User: An arginine stands at the centre of a helical patch on the STAS domain-containing protein from a Gemmatimonadota bacterium, and a 68-residue minibinder is designed against that patch.

Target: MAIQVNWTRNSGVLVAKPVGRVYSSDYLDWQSELESGISPDDRKLVVDFEQVPYLSSAGLRILLITAKRFTGPDHAFCVCALTRPVRKVLAASGFDALVSVYESAEEAVAAIA

Starting binder: SLVKRAMDDLPRVMEPVIARAAKEVAREIKEGGLNPTELERNQLVDEKFAADPEHRAAVERLAKPMQQ

A model of the two together, with the target as the first chain:
Amino acid sequence: MAIQVNWTRNSGVLVAKPVGRVYSSDYLDWQSELESGISPDDRKLVVDFEQVPYLSSAGLRILLITAKRFTGPDHAFCVCALTRPVRKVLAASGFDALVSVYESAEEAVAAIA
Amino acid sequence: SLVKRAMDDLPRVMEPVIARAAKEVAREIKEGGLNPTELERNQLVDEKFAADPEHRAAVERLAKPMQQ
């Protein structure tokens, strides 16, 4: 049941591609996976939700905490490829007013690289 | 900036709101003799989270900057 995150770097942008559902019971694994792939030198992060069919409010809270690390000069954070359930929780939380949303990882990387 | 403050403040506001919603859902499941799937349980919590007046007020404060 463990959420897994595939990591790549593209044009100076770190890309996290989680795979699986993030229920409230998964929040520690989710937090651990996100933290494991980010180094102190990373300044730009895209999270690609293409393979995430559900994100709980607890999972979203963890995402916001992670995003905070990318709010300085020469830093950026955005998300892409939202599934319908993930889009709904982001909208309900006000997250979509804080963070840019793109249709694909390629568009997201191009926008913040 | 407003975005930076939002990313500091919103997770802190969300934590007690989510906890309260989860506790209420657990009580309703027990009292109703329900056996929801894990997906259904999460959806019930997230519906209460989305409707919570404290959370909605926090989101509105972040969306309406002062212009004076």

How do they fit together?

Advisor: All structures and outcomes here are computed, and none has been tested experimentally. The binder's first helix lies along target Arg61, Leu64 and Lys68. Its second meets target Tyr23, Tyr54 and Ser57, and its third reaches target Ala92 to Gly94. Each trial makes swaps in the running best, initially the starting binder.

User: Tell me if p.Glu15Gln + p.Asp46Asn + p.Phe49Met compromises predicted binding.

Advisor: Yes, severely, so the running best stays. Binder Glu15's salt bridge to target Arg61 disappears, as do Asp46's hydrogen bonds to target Tyr54 and Ser57. Met49 keeps target Ser57 but loses Ser93, and the binder shifts. Asparagine is a weaker hydrogen-bond acceptor than aspartate, which may contribute.

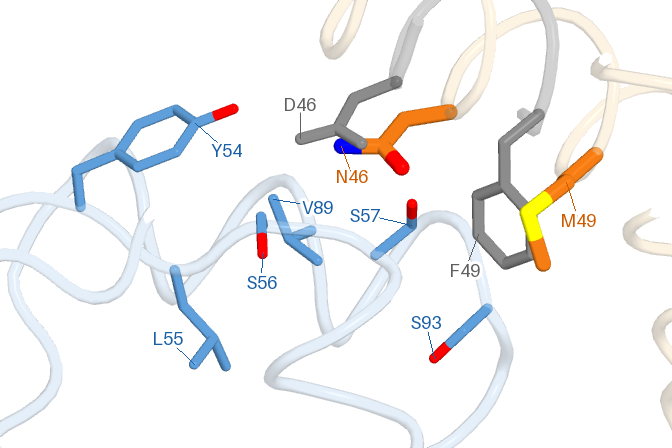
Swaps p.Asp46Asn + p.Phe49Met near target Tyr54, Ser57 and Ser93, with old side chains gray, new ones orange and target residues blue. Here and below, any dashes link polar atoms that lie close in one sampled model; the text follows the consensus of the predictions, so the two can differ.

User: Is the p.Pro11Leu + p.Glu15Arg + p.Val59Ile variant predicted to bind worse?

Advisor: Yes, worse, and it is dropped. The binder docks differently: Leu11 retains only target Ile65, Arg15 leaves target Arg61 for the Tyr27 backbone, and Ile59 moves from target Gly94 to Arg61. No single swap can be blamed.

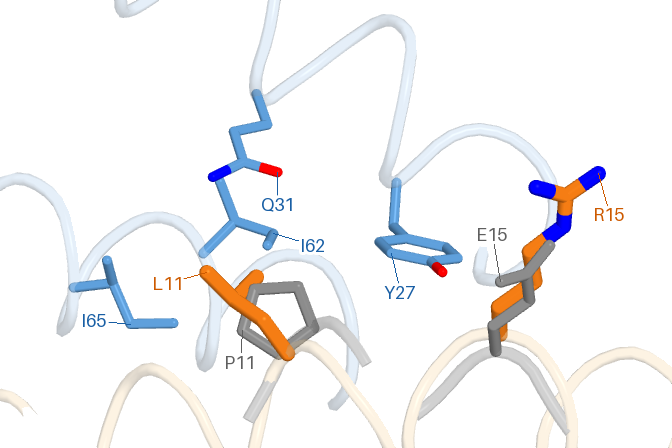
Swaps p.Pro11Leu + p.Glu15Arg near target Tyr27 and Ile65, with the old binder laid onto the new pose.

User: Does p.Met7Phe + p.Asn42Leu + p.Val59Ala compromise modelled recognition of the target?

Advisor: Yes, badly, so it is discarded. No reliable complex emerges. Binder Met7 originally rests against target Ala67, Lys68 and Thr71, and Val59 against Gly94. Binder Asn42 hydrogen-bonds to the target Ser24 backbone, which a leucine side chain cannot do.

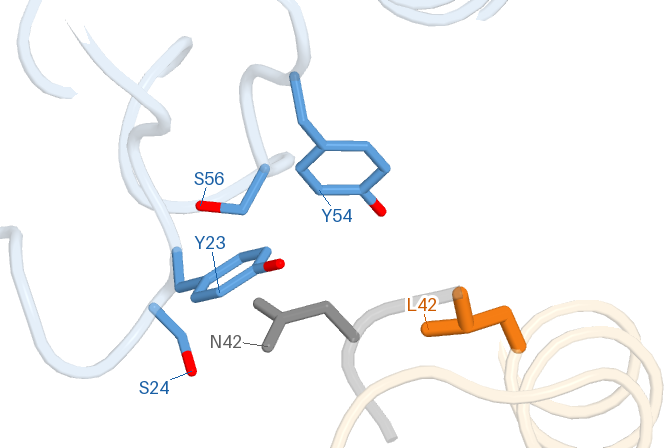
Swap p.Asn42Leu, overlaid on the earlier pose, near target Tyr23, Ser24 and Tyr54.

User: True or false: p.Ala6Trp + p.Met14Phe + p.Ile18Arg would boost predicted affinity.

Advisor: False; it falls sharply, and the running best holds. The binder cannot be placed with confidence. Its Ala6 originally touches target Leu98, while Met14 and Ile18 flank target Arg61. Rigid rings may crowd this face, and Arg18 may repel that arginine.

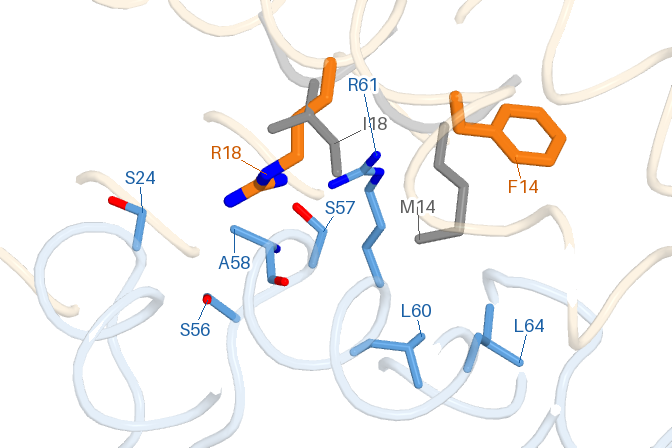
Swaps p.Met14Phe + p.Ile18Arg, overlaid on the earlier pose, near target Ser57, Arg61 and Leu64.

User: Tell me if p.Glu15Val + p.Asn42Asp + p.Phe49Val compromises predicted binding.

Advisor: No, it is about level, so the swaps are not kept. Binder Val15 touches target Arg61 without a salt bridge, suggesting that bridge is dispensable. Asp42 keeps the bond to the target Ser24 backbone and adds one to its side chain. The smaller Val49 loses target Ser93.

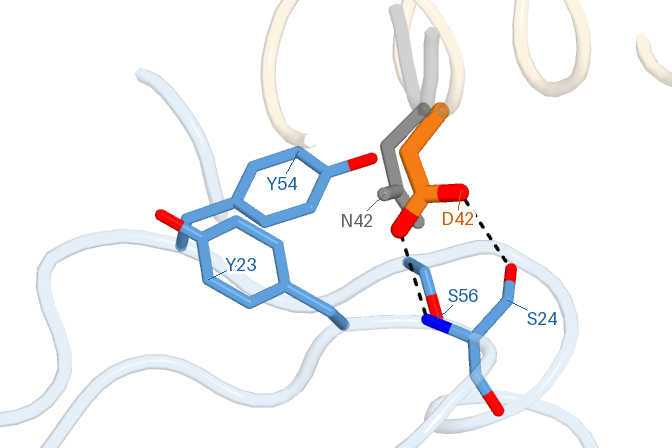
Swap p.Asn42Asp beside target Tyr23, Ser24 and Tyr54.

User: Is the p.Pro11Leu + p.Glu38Gln + p.Asn42Asp variant expected to bind worse?

Advisor: No, about equally, and the running best stays. Binder Leu11 lies against target Arg61, Leu64 and Ile65, so leucine can fit here. Gln38 loses the hydrogen bond to target Ser25, while Asp42 again gains one to Ser24, perhaps compensating.

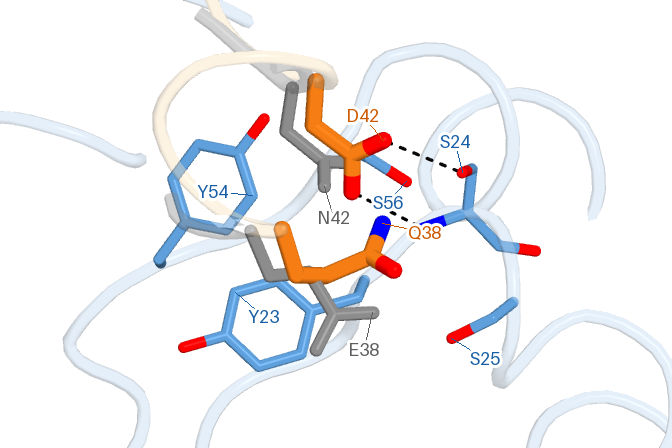
Swaps p.Glu38Gln + p.Asn42Asp beside target Tyr23, Ser24 and Ser25.

User: Does p.Pro11Ala + p.Glu15Lys + p.Met66Gln compromise modelled recognition?

Advisor: No, recognition improves, making this the running best. Binder Ala11 keeps the backbone bond to target Arg61 but releases Ile65. Lys15 touches Arg61 without the salt bridge, and Gln66 has no lasting contact. Binder Lys4, Met7 and Leu62 gain target Lys68, Leu64 and Gly94, respectively. Removing proline may steady the helix, though no swap is isolated.

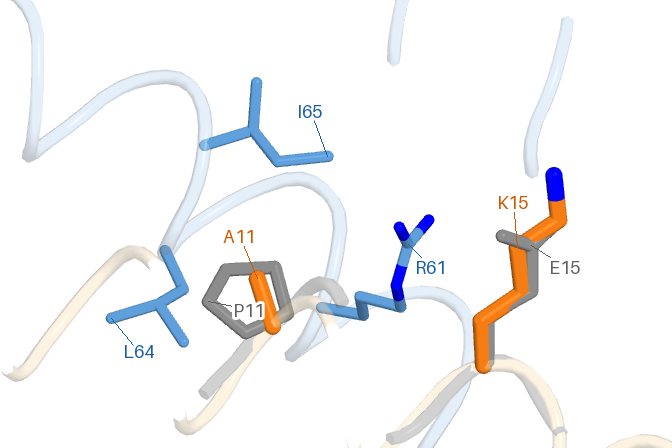
Swaps p.Pro11Ala + p.Glu15Lys beside target Arg61, Leu64 and Ile65.

User: True or false: p.Leu10Arg + p.Lys15Leu + p.Val59Glu would boost predicted affinity.

Advisor: False; it plunges, and the variant is dropped. There is no trustworthy pose. Binder Leu10 covers target Leu64 and Val59 sits against Ser93 and Gly94, so charges there may be costly to bury. Leu15 also replaces the lysine beside target Arg61.

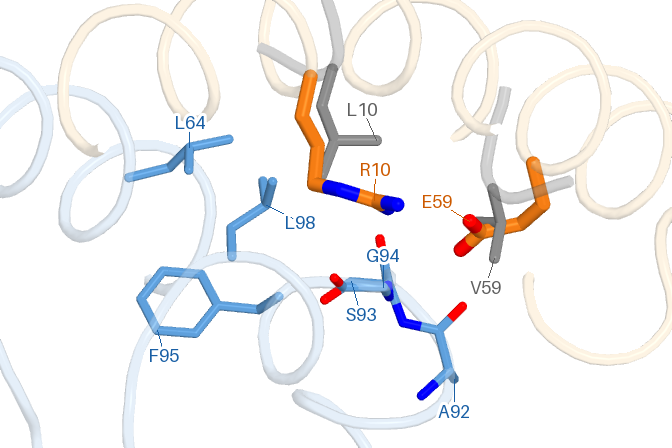
Swaps p.Leu10Arg + p.Val59Glu, overlaid on the earlier pose, near target Leu64, Ser93 and Gly94.

User: Tell me if p.Ala11Met + p.Ile18Tyr + p.Asn42Tyr compromises predicted binding.

Advisor: Yes, greatly, so nothing carries forward. The docking becomes uncertain. Tyrosines may be too bulky where binder Ile18 meets target Ser57 and Asn42 nestles against Tyr23 and Tyr54. Size is less suspect at binder position 11, which accepts leucine.

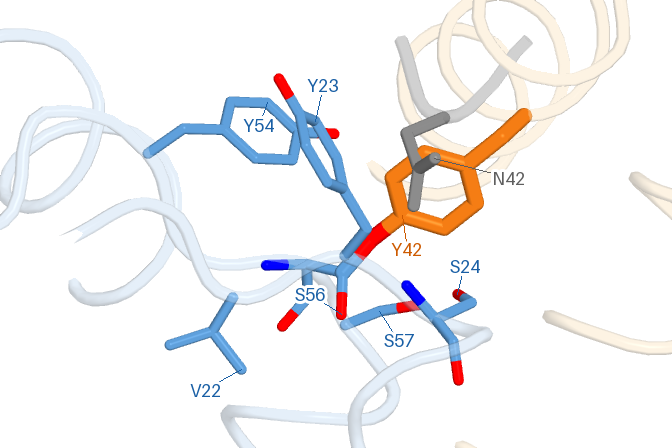
Swap p.Asn42Tyr near target Tyr23, Ser24 and Tyr54.

User: Is the p.Asn35Arg variant predicted to bind worse?

Advisor: No, about equally, and it is not adopted. Neither side chain at this binder loop position stays in contact with the target, which probably explains the indifference.

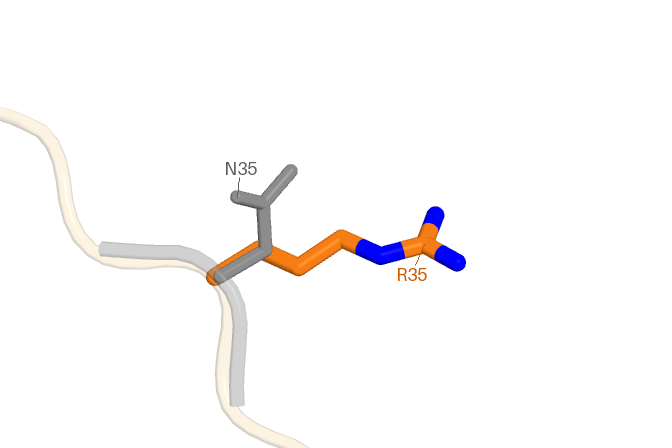
Swap p.Asn35Arg, with no target residue close enough to draw.

User: Does p.Lys4Ile + p.Ala21Lys + p.Phe49Leu compromise modelled recognition?

Advisor: Yes, heavily, and the running best stands. The binder settles into another pose. Its position 4 loses target Lys68 and Thr71, and position 49 trades target Ser57 and Ser93 for Ala58. Binder position 21 makes no stable contact either way. The trigger is unclear.

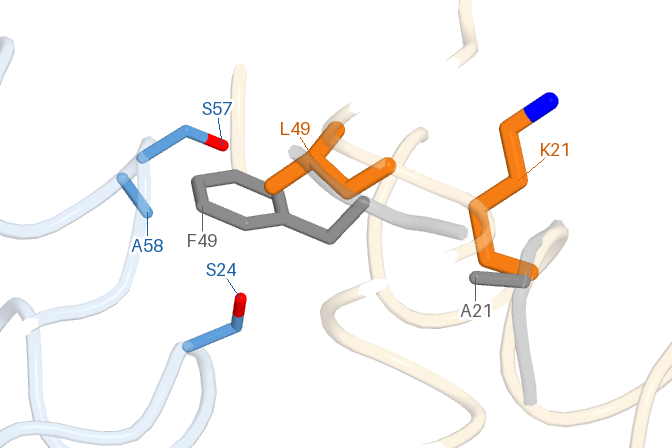
Swaps p.Ala21Lys + p.Phe49Leu near target Ser24, Ser57 and Ala58, with the old binder laid onto the new pose.

User: True or false: p.Leu10Phe + p.Ala11Gly + p.Lys15Arg would boost predicted affinity.

Advisor: False; it drops steeply, so these swaps go. No dependable arrangement appears. The original binder residues line target Leu64 and Arg61. Phenylalanine may crowd that stretch, glycine may loosen the helix, and arginine may sit poorly against Arg61.

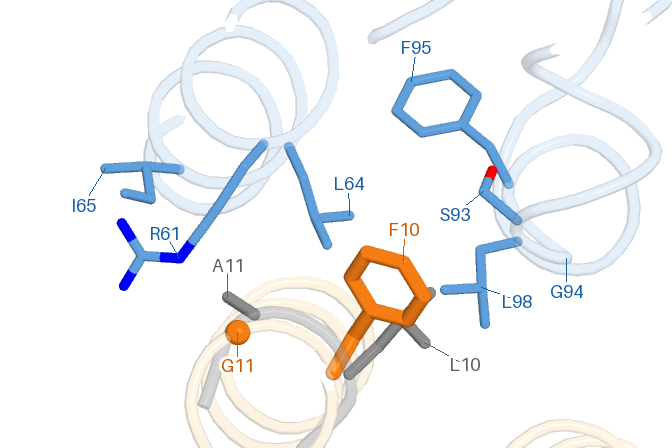
Swaps p.Leu10Phe + p.Ala11Gly, overlaid on the earlier pose, near target Arg61 and Leu64.

User: Tell me if p.Lys4Leu + p.Glu47Ala + p.Ala57Gly compromises predicted binding.

Advisor: No, binding is intact, but the running best stays. Binder Leu4 preserves the contacts with target Lys68 and Thr71, suggesting that lysine's hydrocarbon stem does the work. Binder positions 47 and 57 remain off the interface.

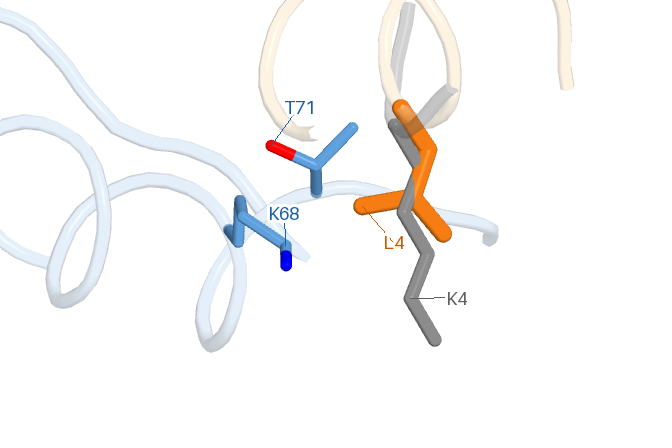
Swap p.Lys4Leu beside target Lys68 and Thr71.

User: Is the p.Val3Met + p.Met7His + p.Leu10Val variant expected to bind worse?

Advisor: Yes, far worse, and it is set aside. The binder repositions. Met7's broad contact, spanning target Leu64 to Thr71 and Leu98, gives way to His7 hydrogen-bonding with target Gln31 and Glu35. Binder Met3 moves to target Arg69, and Val10 to Ile65. The new polar bonds apparently cannot replace the lost packing.

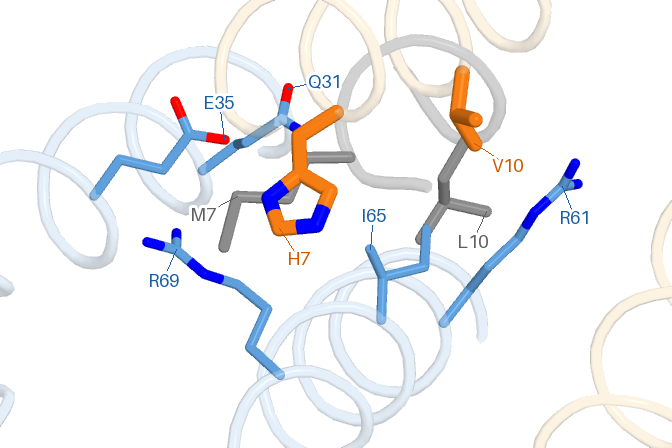
Swaps p.Met7His + p.Leu10Val near target Gln31, Glu35 and Ile65, with the old binder laid onto the new pose.

User: Does p.Pro16Glu + p.Phe49Leu + p.Gln67Glu compromise modelled recognition?

Advisor: No, recognition improves, and this becomes the running best. Binder Leu49 only grazes target Ser57 and Ser93, but Ala50 now reaches target Ala92, and His55 bonds to the Ser93 backbone. Some packing is lost, and binder Lys15 nears the like charge of target Arg61. Neither new glutamate engages the target, so the contacts explain little; losing another helical proline may help.

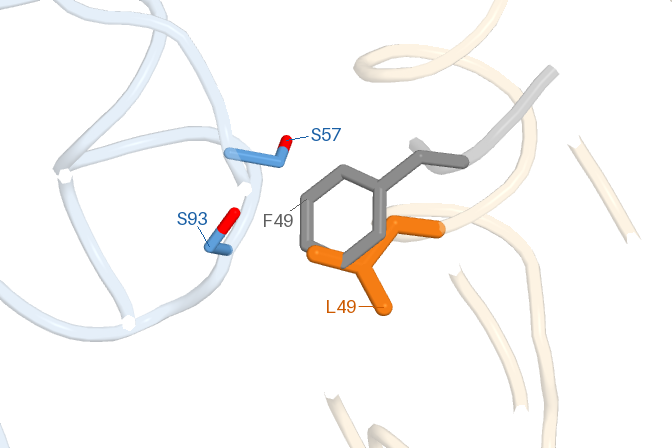
Swap p.Phe49Leu beside target Ser57 and Ser93.

User: True or false: p.Pro65Ala would boost predicted affinity.

Advisor: True, it rises, giving a new running best. Binder position 65 has no persistent contact before or after, but neighbouring Gln66 now rests on target Leu98 and hydrogen-bonds to its backbone. This lone swap earns the credit, plausibly because alanine regularises the end of the third helix.

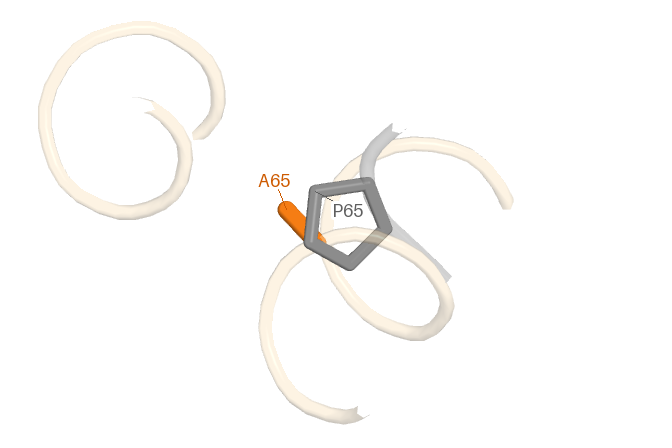
Swap p.Pro65Ala, with no target residue close enough to draw.

User: Tell me if p.Val3Ile + p.Leu49Phe + p.Gln66Lys compromises predicted binding.

Advisor: No, it is essentially unchanged, and the running best remains. Binder Phe49 recovers packing with target Ser57 and Ser93. Lys66 still touches target Leu98 but loses the hydrogen bond, and Ile3 only brushes target Thr71. Gains and losses may cancel.

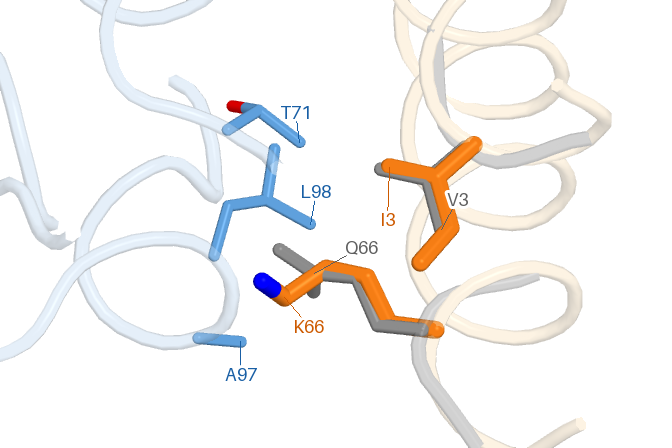
Swaps p.Val3Ile + p.Gln66Lys near target Thr71 and Leu98.

User: Is the p.Asp46Tyr + p.His55Tyr + p.Arg56Tyr variant predicted to bind worse?

Advisor: Yes, much worse, so it is dropped. No credible complex forms. Binder Asp46 bonds to target Tyr54 and Ser57, and His55 to the Ser93 backbone; large rings probably disrupt that fit. Binder Arg56 has no regular contact to lose.

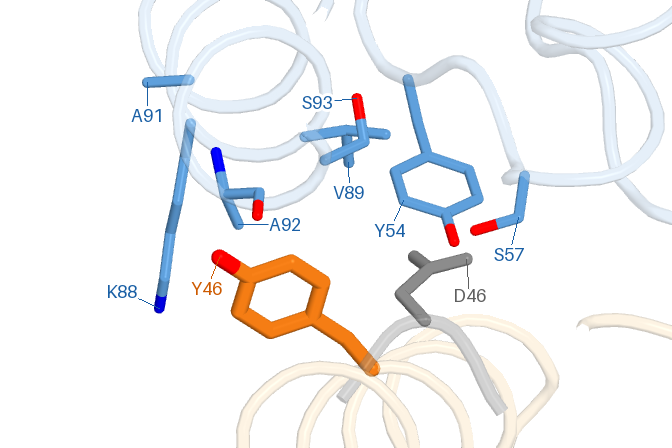
Swap p.Asp46Tyr, overlaid on the earlier pose, near target Tyr54, Ser57 and Val89.

User: Which design comes out best overall?

Advisor: The one carrying p.Pro11Ala + p.Glu15Lys + p.Pro16Glu + p.Phe49Leu + p.Pro65Ala + p.Met66Gln + p.Gln67Glu. Its modelled interface is confident, and it is predicted to bind far better than the start.

Final binder: SLVKRAMDDLARVMKEVIARAAKEVAREIKEGGLNPTELERNQLVDEKLAADPEHRAAVERLAKAQEQ

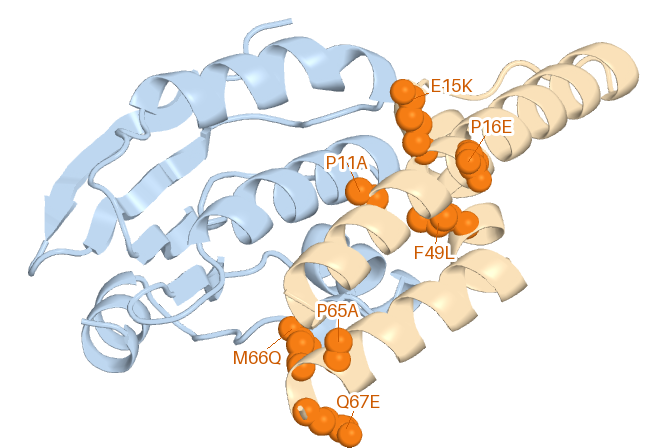
The whole final complex, with the target pale blue, the binder pale orange and side chains that differ from the start as orange spheres.

User: What does this target want from a binder?

Advisor: The predictions favor nonpolar binder side chains along the target helix from Ser57 to Thr71: Met7, Leu10, Met14 and Ile18, with Asp8 pairing with target Lys68. Around target Tyr23, Ser24, Tyr54 and Ser57, they favor compact hydrogen-bonding groups: binder Asn or Asp at 42, and Asp46. Binder His55, Val59, Leu62 and Gln66 cover target Ser93, Gly94 and Leu98. Binder positions 4, 11, 15 and 49 allow some variety, and target Arg61 appears not to need a salt bridge.

The predictions disfavor new aromatic rings at the close-fitting positions and charges replacing nonpolar contacts, though that evidence comes from combined swaps. They also favor binder helices with fewer prolines: every improvement removes one, and p.Pro65Ala helps on its own.